# Reshaping a nanobody interface against an HxlR-type protein

Target, an HTH hxlR-type domain-containing protein from Lactobacillaceae: MIKKRGEKMSKAIKGCPIDQTIQAIAGKWKAVIIHVLLHTPVCRFSELQEKLPDCTRRMLALQLKKLTADGIVKKRVYATVPPKTEYSLTSRGKQLGPVIEGMQDWGKQG

Starting binder, a nanobody (VHH) of 117 residues: EVQLVESGGGLVQPGRSLTLSCAASGSSFDDYFDGWYRQAPGKQRELVAAITDGSTGYADSVKGRFTISRDNAKNSIYLQMNSLRPEDTALYYCARLDGFGNMPEYWGQGTQVTVSS

The site on the target spans three kinds of structure. Helices supply Phe45, Arg57, Ala61, Leu64, Lys65 and Thr68; strands supply Lys75, Val77, Lys84, Thr85 and Tyr87; and a loop supplies Ala79, Thr80, Val81 and Pro83. Numbering runs sequentially along each chain and follows no antibody scheme.

All structures here are computed, and the effect of each substitution is inferred from those predictions rather than measured. Each candidate is built on the best design so far, the incumbent, and replaces it only by ranking better.

## The binder's CDR2 and CDR3 loops

The first candidate carries p.Thr56Val/p.Gly57Lys in CDR2. The starting design has no reliable placement on the target, so neither original residue can be assigned a contact. The pair ranks worse. Its placement is also uncertain, leaving no structural explanation and no way to separate the two substitutions.

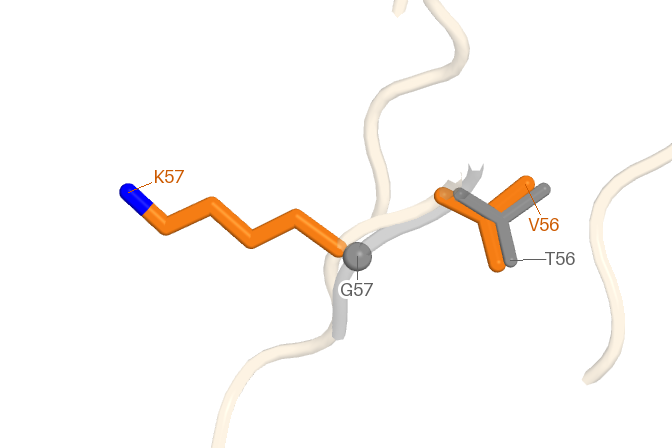
The p.Thr56Val/p.Gly57Lys site, with the old binder laid onto the new pose: old side chains are gray, new ones orange and target residues blue, though none is near enough to appear here. Here and below, any dashes link polar atoms that lie close in one sampled model; only those that persist from model to model count as bonds in the text.

In CDR3, p.Gly99His puts an imidazole ring on a glycine whose partners are likewise unknown. The predicted effect is negative. The binder still lacks a dependable pose, so contacts cannot say why.

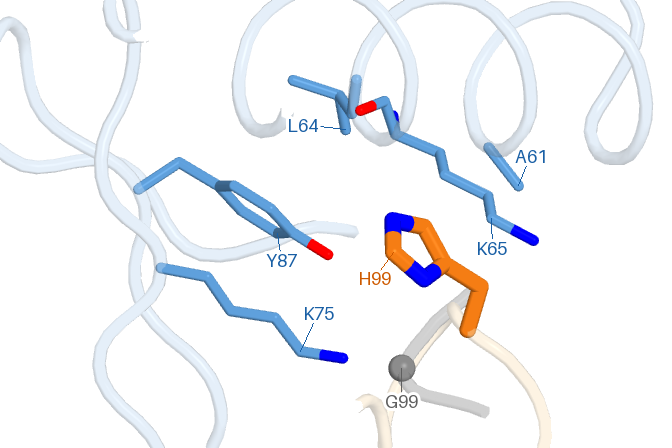
The p.Gly99His site, with the old binder laid onto the new pose, near target Ala61, Leu64, Lys65, Lys75 and Tyr87.

Back in CDR2, p.Gly57Leu changes the glycine alone, again with no established contact to compare. This candidate ranks worse, and its position on the target remains unresolved. The starting design stays the incumbent.

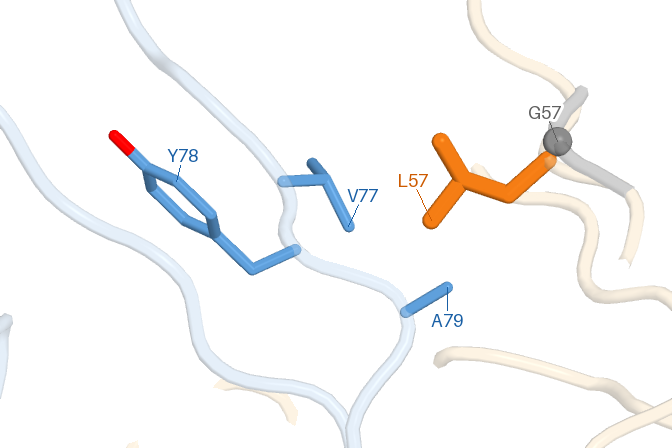
The p.Gly57Leu site, with the old binder superposed on the new pose, beside target Val77, Tyr78 and Ala79.

The substitution p.Thr52Tyr exchanges a small CDR2 residue with no assignable partner for a large aromatic one. It is expected to enhance affinity greatly, and the candidate becomes the incumbent. The complex now has a credible pose, in which binder Tyr52 lies against target Val77. The ring probably reaches a nonpolar patch of the strand that threonine is too short to cover.

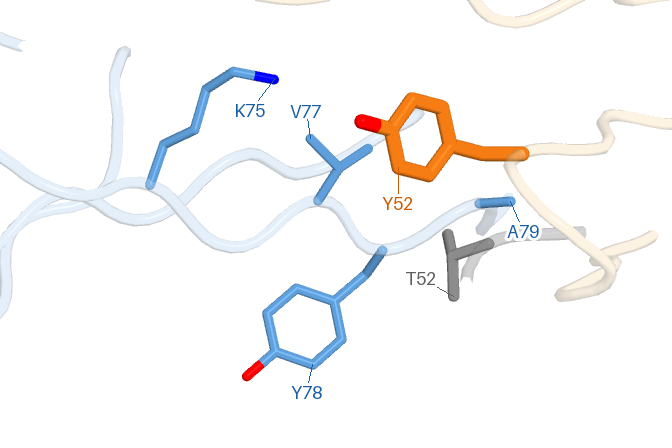
The p.Thr52Tyr substitution with target Lys75, Val77, Tyr78 and Ala79.

## CDR3 and the target's helices

With p.Glu105Asp, a CDR3 residue that has no lasting contact with the target keeps its charge but shortens by one carbon. The result ranks worse. Aspartate finds no stable partner either, while elsewhere binder Asn102 loses a hydrogen bond to target Thr85. Position 105 may therefore matter indirectly, through the shape of the loop.

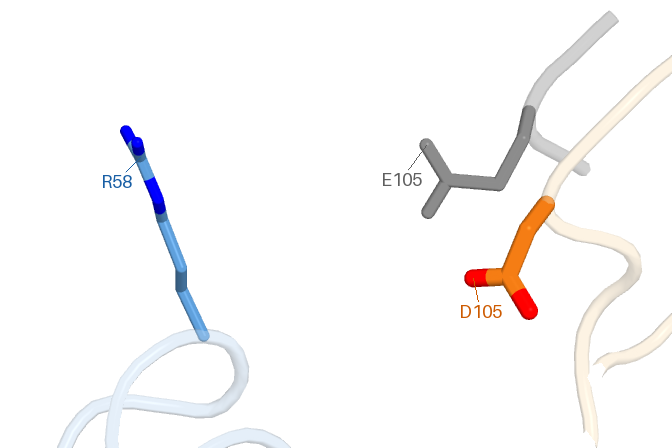
The p.Glu105Asp substitution with target Arg58.

Binder Gly101 hydrogen bonds through its backbone to target Arg57, and p.Gly101Ala gives it a methyl group. The predicted effect is neutral, so the incumbent stays. Alanine keeps the bond and also touches target Phe45, apparently too small an addition to matter.

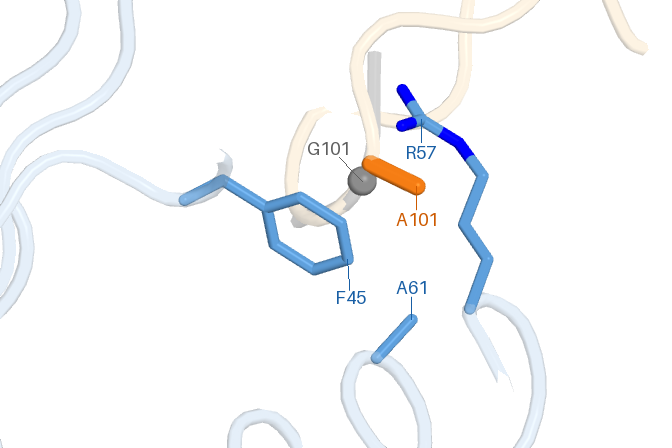
The p.Gly101Ala substitution among target Phe45, Arg57 and Ala61.

The next candidate, p.Gly101Thr, places a branched, hydroxyl-bearing side chain on the same glycine that bonds to target Arg57. It ranks far better, and Thr101 is carried forward with Tyr52. Threonine rests against target Phe45 and gives up the Arg57 bond. Nearby, the backbone of binder Gly99 gains a hydrogen bond to target Thr85, while binder Phe100 leaves target Ala61 and Thr68. Since alanine also reaches Phe45, that contact alone is an insufficient explanation. Threonine may cover the ring more fully or reseat CDR3 against the strand.

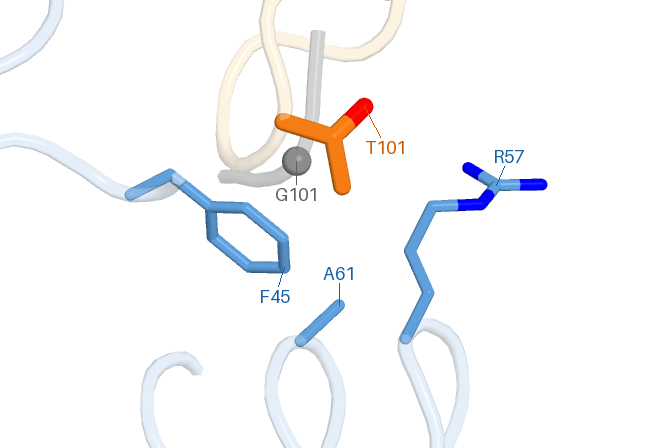
The p.Gly101Thr substitution among target Phe45, Arg57 and Ala61.

## The target's loop and the surface between helix and strand

Binder Gly57 now shares a backbone-to-backbone hydrogen bond with target Ala79, and p.Gly57Val adds a branched side chain there. The predicted effect is strongly negative. Valine touches target Ala79, Thr80 and Val81, but the backbone bond disappears. Binder Tyr52 and Gly99 gain hydrogen bonds to target Lys75, while Gly99 releases target Thr85 and binder Asn102 leaves target Pro83. The added bulk seems to shift the binder well beyond the substituted position.

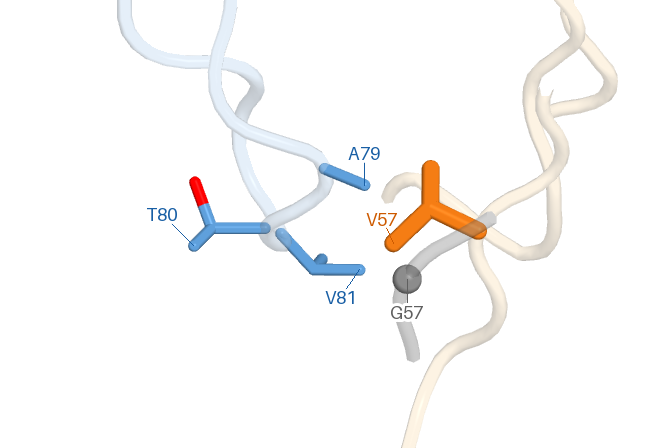
The p.Gly57Val substitution beside target Ala79, Thr80 and Val81.

The substitution p.Gly57Leu returns, this time in an incumbent whose glycine pairs with the backbone of target Ala79. It is expected to reduce affinity sharply. Leucine contacts target Ala79, Thr80 and Pro83, but the pairing is lost again. As with valine, binder Tyr52 bonds to target Lys75, and binder Gly99 switches from target Thr85 to Lys75. Glycine probably permits a close approach or a backbone conformation that these larger residues cannot match.

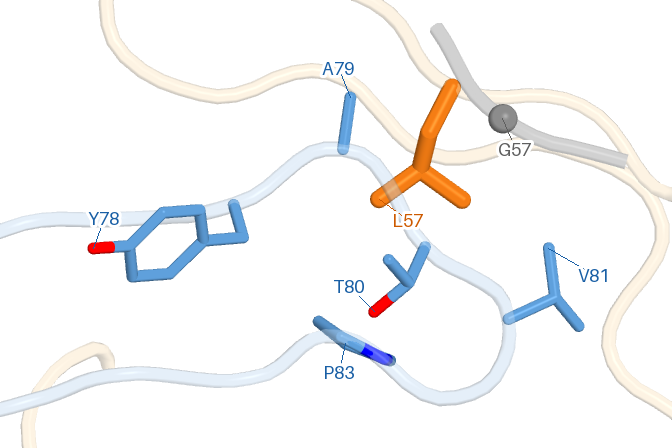
The p.Gly57Leu substitution beside target Tyr78, Ala79, Thr80, Val81 and Pro83.

In CDR3, p.Phe100Leu removes a ring that nestles among target Leu64, Lys65, Lys75 and Tyr87, at a position whose backbone also hydrogen bonds to Tyr87. This candidate ranks far worse. Leucine retains the bond and both lysine contacts, but no longer presses against Leu64 or Tyr87. Hydrophobicity alone appears insufficient where a broad, flat ring can span helix and strand.

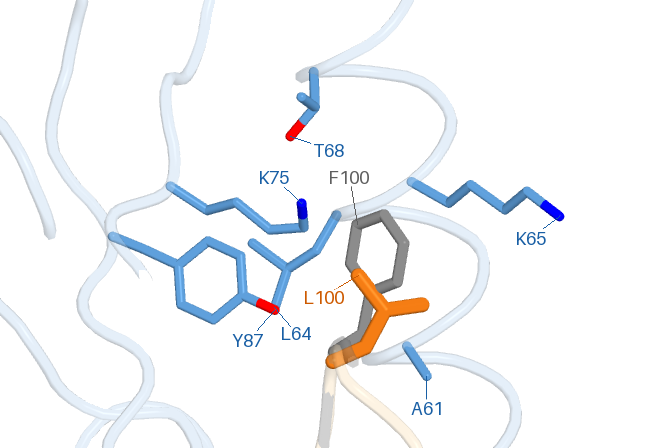
The p.Phe100Leu substitution among target Ala61, Leu64, Lys65, Thr68, Lys75 and Tyr87.

Binder Ala50 in CDR2 sits against target Ala79, and p.Ala50Glu replaces its methyl with a longer, charged side chain. A large reduction in affinity is expected. Glutamate touches target Ala79, Thr80 and Pro83 and hydrogen bonds to the Thr80 backbone, while binder Gly99 gains a bond to target Lys75. These additions probably fail to repay the cost of crowding the loop and stripping water from a carboxylate.

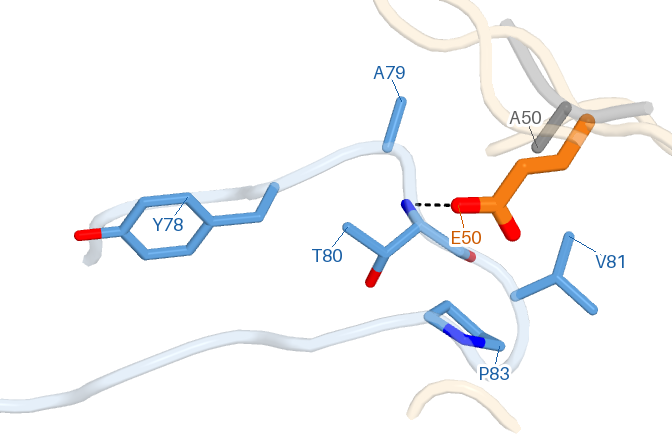
The p.Ala50Glu substitution with target Tyr78, Ala79, Thr80, Val81 and Pro83.

With p.Phe100Ile, a side chain branched close to the backbone replaces the ring that contacts target Leu64, Lys65, Lys75 and Tyr87. The predicted effect is negative. Isoleucine keeps the Lys65 contact and the backbone bond to Tyr87, but trades its other packing for target Phe45 and Ala61. Both aliphatic replacements thus lose their packing against Leu64 and Tyr87, which suggests that this surface suits an aromatic ring.

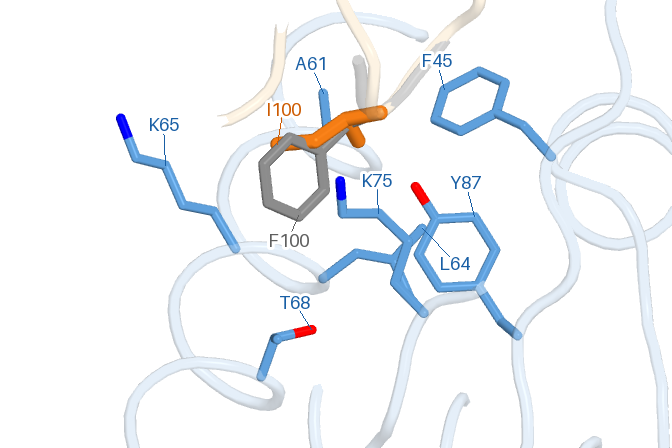
The p.Phe100Ile substitution among target residues including Phe45, Ala61, Leu64, Lys65 and Tyr87.

## The target's strands and the rim of the site

Binder Asn102 lies against target Pro83 and hydrogen bonds to both the backbone and the side chain of target Thr85. The candidate carrying p.Asn102Tyr ranks far worse. Tyrosine contacts target Pro83 and Lys84 but makes neither bond. Its neighbors rearrange too: binder Phe33 touches target Thr85, the binder Phe100 backbone bonds to it, and binder Gly99 turns from it to target Lys75. A bulky ring seems a poor substitute for a compact amide that can both donate and accept hydrogen bonds along the strand.

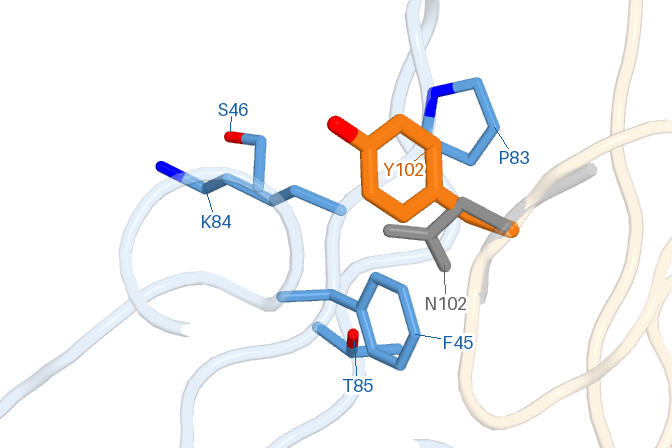
The p.Asn102Tyr substitution with target Phe45, Ser46, Pro83, Lys84 and Thr85.

The pair p.Phe33Ile/p.Gly99Ala alters a CDR1 ring that touches target Val77 and Pro83, along with the CDR3 glycine whose backbone bonds to target Thr85. The predicted effect is positive, and both substitutions enter the incumbent. The new residues preserve those contacts. Elsewhere, binder Asp98 forms a salt bridge with target Lys65, and binder Phe100 regains target Thr68. The benefit may come from a better seating of CDR3, but neither substitution can be credited alone.

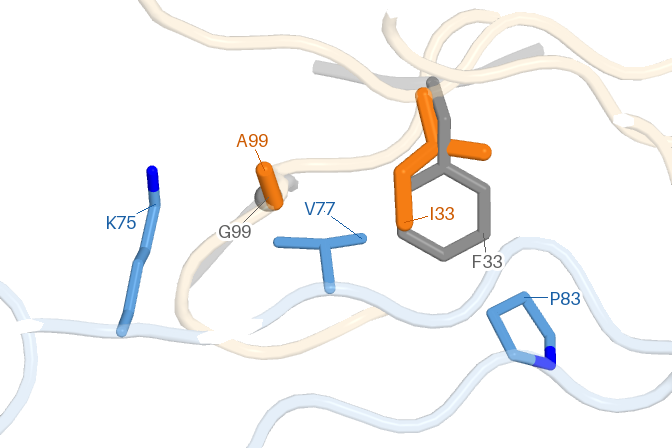
The p.Phe33Ile/p.Gly99Ala substitutions with target Lys75, Val77 and Pro83.

Next, p.Ala99Leu/p.Asn102Ser changes two binder residues that hydrogen bond to target Thr85, the asparagine also touching target Pro83. The combination is expected to reduce affinity. Those contacts survive, with leucine adding target Lys75 and Val77 and serine adding target Lys84. Binder Leu97 replaces Ile33 against target Pro83. Salt bridges break between binder Asp31 and target Lys75 and between binder Asp98 and target Lys65. Their loss is a plausible cause, although the pair does not reveal which substitution is responsible.

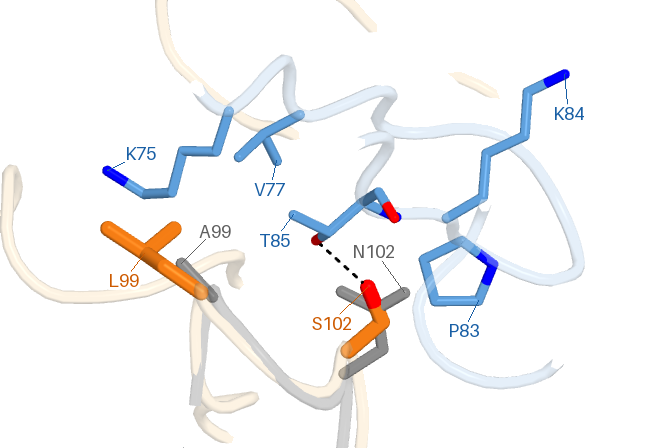
The p.Ala99Leu/p.Asn102Ser substitutions with target Lys75, Val77, Pro83, Lys84 and Thr85.

On its own, p.Asn102Lys puts a long, positively charged side chain in place of the amide that touches target Pro83 and bonds to Thr85. It ranks worse than the incumbent. Lysine stretches along target Pro83, Lys84 and Thr85 without forming the hydrogen bonds. As with tyrosine, wider contact apparently cannot compensate for them.

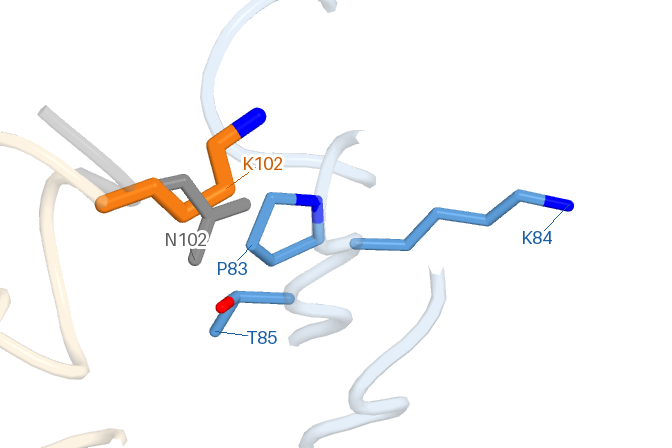
The p.Asn102Lys substitution beside target Pro83, Lys84 and Thr85.

At the rim, binder Ala59 only grazes target Val81, and p.Ala59Ile enlarges this CDR2 residue. Predicted affinity is essentially unchanged, so alanine stays. Isoleucine does make fuller contact with Val81, but the spot may be too exposed for that to help.

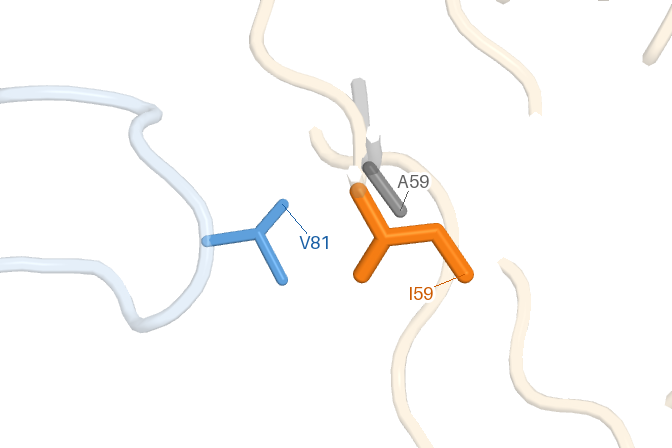
The p.Ala59Ile substitution beside target Val81.

The pair p.Tyr58Leu/p.Ala99Ile replaces a CDR2 tyrosine that brushes target Val81 and the alanine whose backbone bonds to target Thr85. Its predicted effect is negative. Binder Leu58 remains at the fringe of Val81, while Ile99 keeps the bond and meets target Lys75. Binder Leu97 gains target Pro83, but binder Phe100 loses target Thr68, and the salt bridges from binder Asp31 and Asp98 break again. That repeated loss points to crowding at position 99, although neither leucine nor isoleucine is tested there alone.

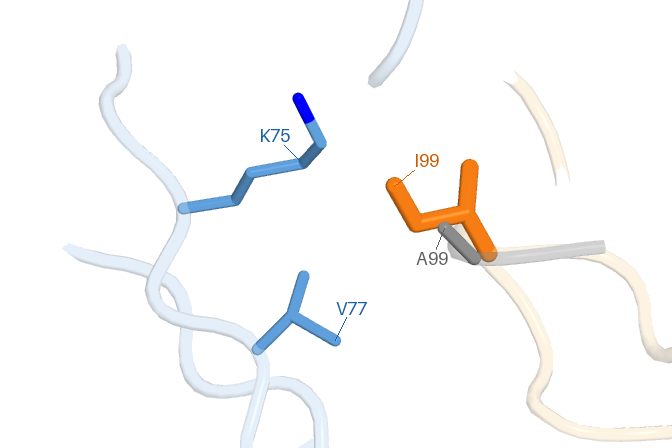
The p.Ala99Ile substitution with target Lys75 and Val77.

## The interface as a whole

The best design overall carries p.Phe33Ile/p.Thr52Tyr/p.Gly99Ala/p.Gly101Thr. It ranks far better than the start, and its interface is predicted with confidence.

Its sequence is: EVQLVESGGGLVQPGRSLTLSCAASGSSFDDYIDGWYRQAPGKQRELVAAIYDGSTGYADSVKGRFTISRDNAKNSIYLQMNSLRPEDTALYYCARLDAFTNMPEYWGQGTQVTVSS

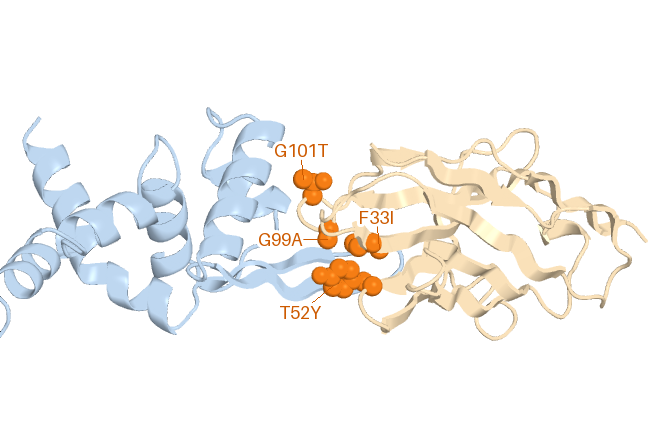
The whole final complex, with the target in pale blue, the binder in pale orange and the side chains that differ from the start as orange spheres.

The predictions favor a binder whose CDR3 bridges the target's helices and strands. They prefer aromatic Phe100 against target Leu64, Lys65, Thr68, Lys75 and Tyr87, Thr101 against target Phe45, and a compact hydrogen-bonding residue such as Asn102 at target Thr85. A small residue at binder position 99 bonds to Thr85 through its backbone and appears to leave room for binder Asp31 and Asp98 to pair with target Lys75 and Lys65, respectively.

Around the target's loop, they favor binder Tyr52 on target Val77, with small Ala50 and Gly57 fitting closely against target Ala79. Nonpolar binder residues complete the modelled interface: Ile33 on target Val77 and Pro83, framework Leu47 on target Val81 and Pro83, and, over at the helices, Met103 on target Arg57.

The predictions disfavor valine or leucine at binder position 57, glutamate at 50, aliphatic replacements at 100, long side chains at 102, aspartate at 105 and probably bulk at 99. Against this target, they do not reward added contact that comes at the expense of the backbone pairing with Ala79, the hydrogen bonds to Thr85 or the salt bridges to its lysines.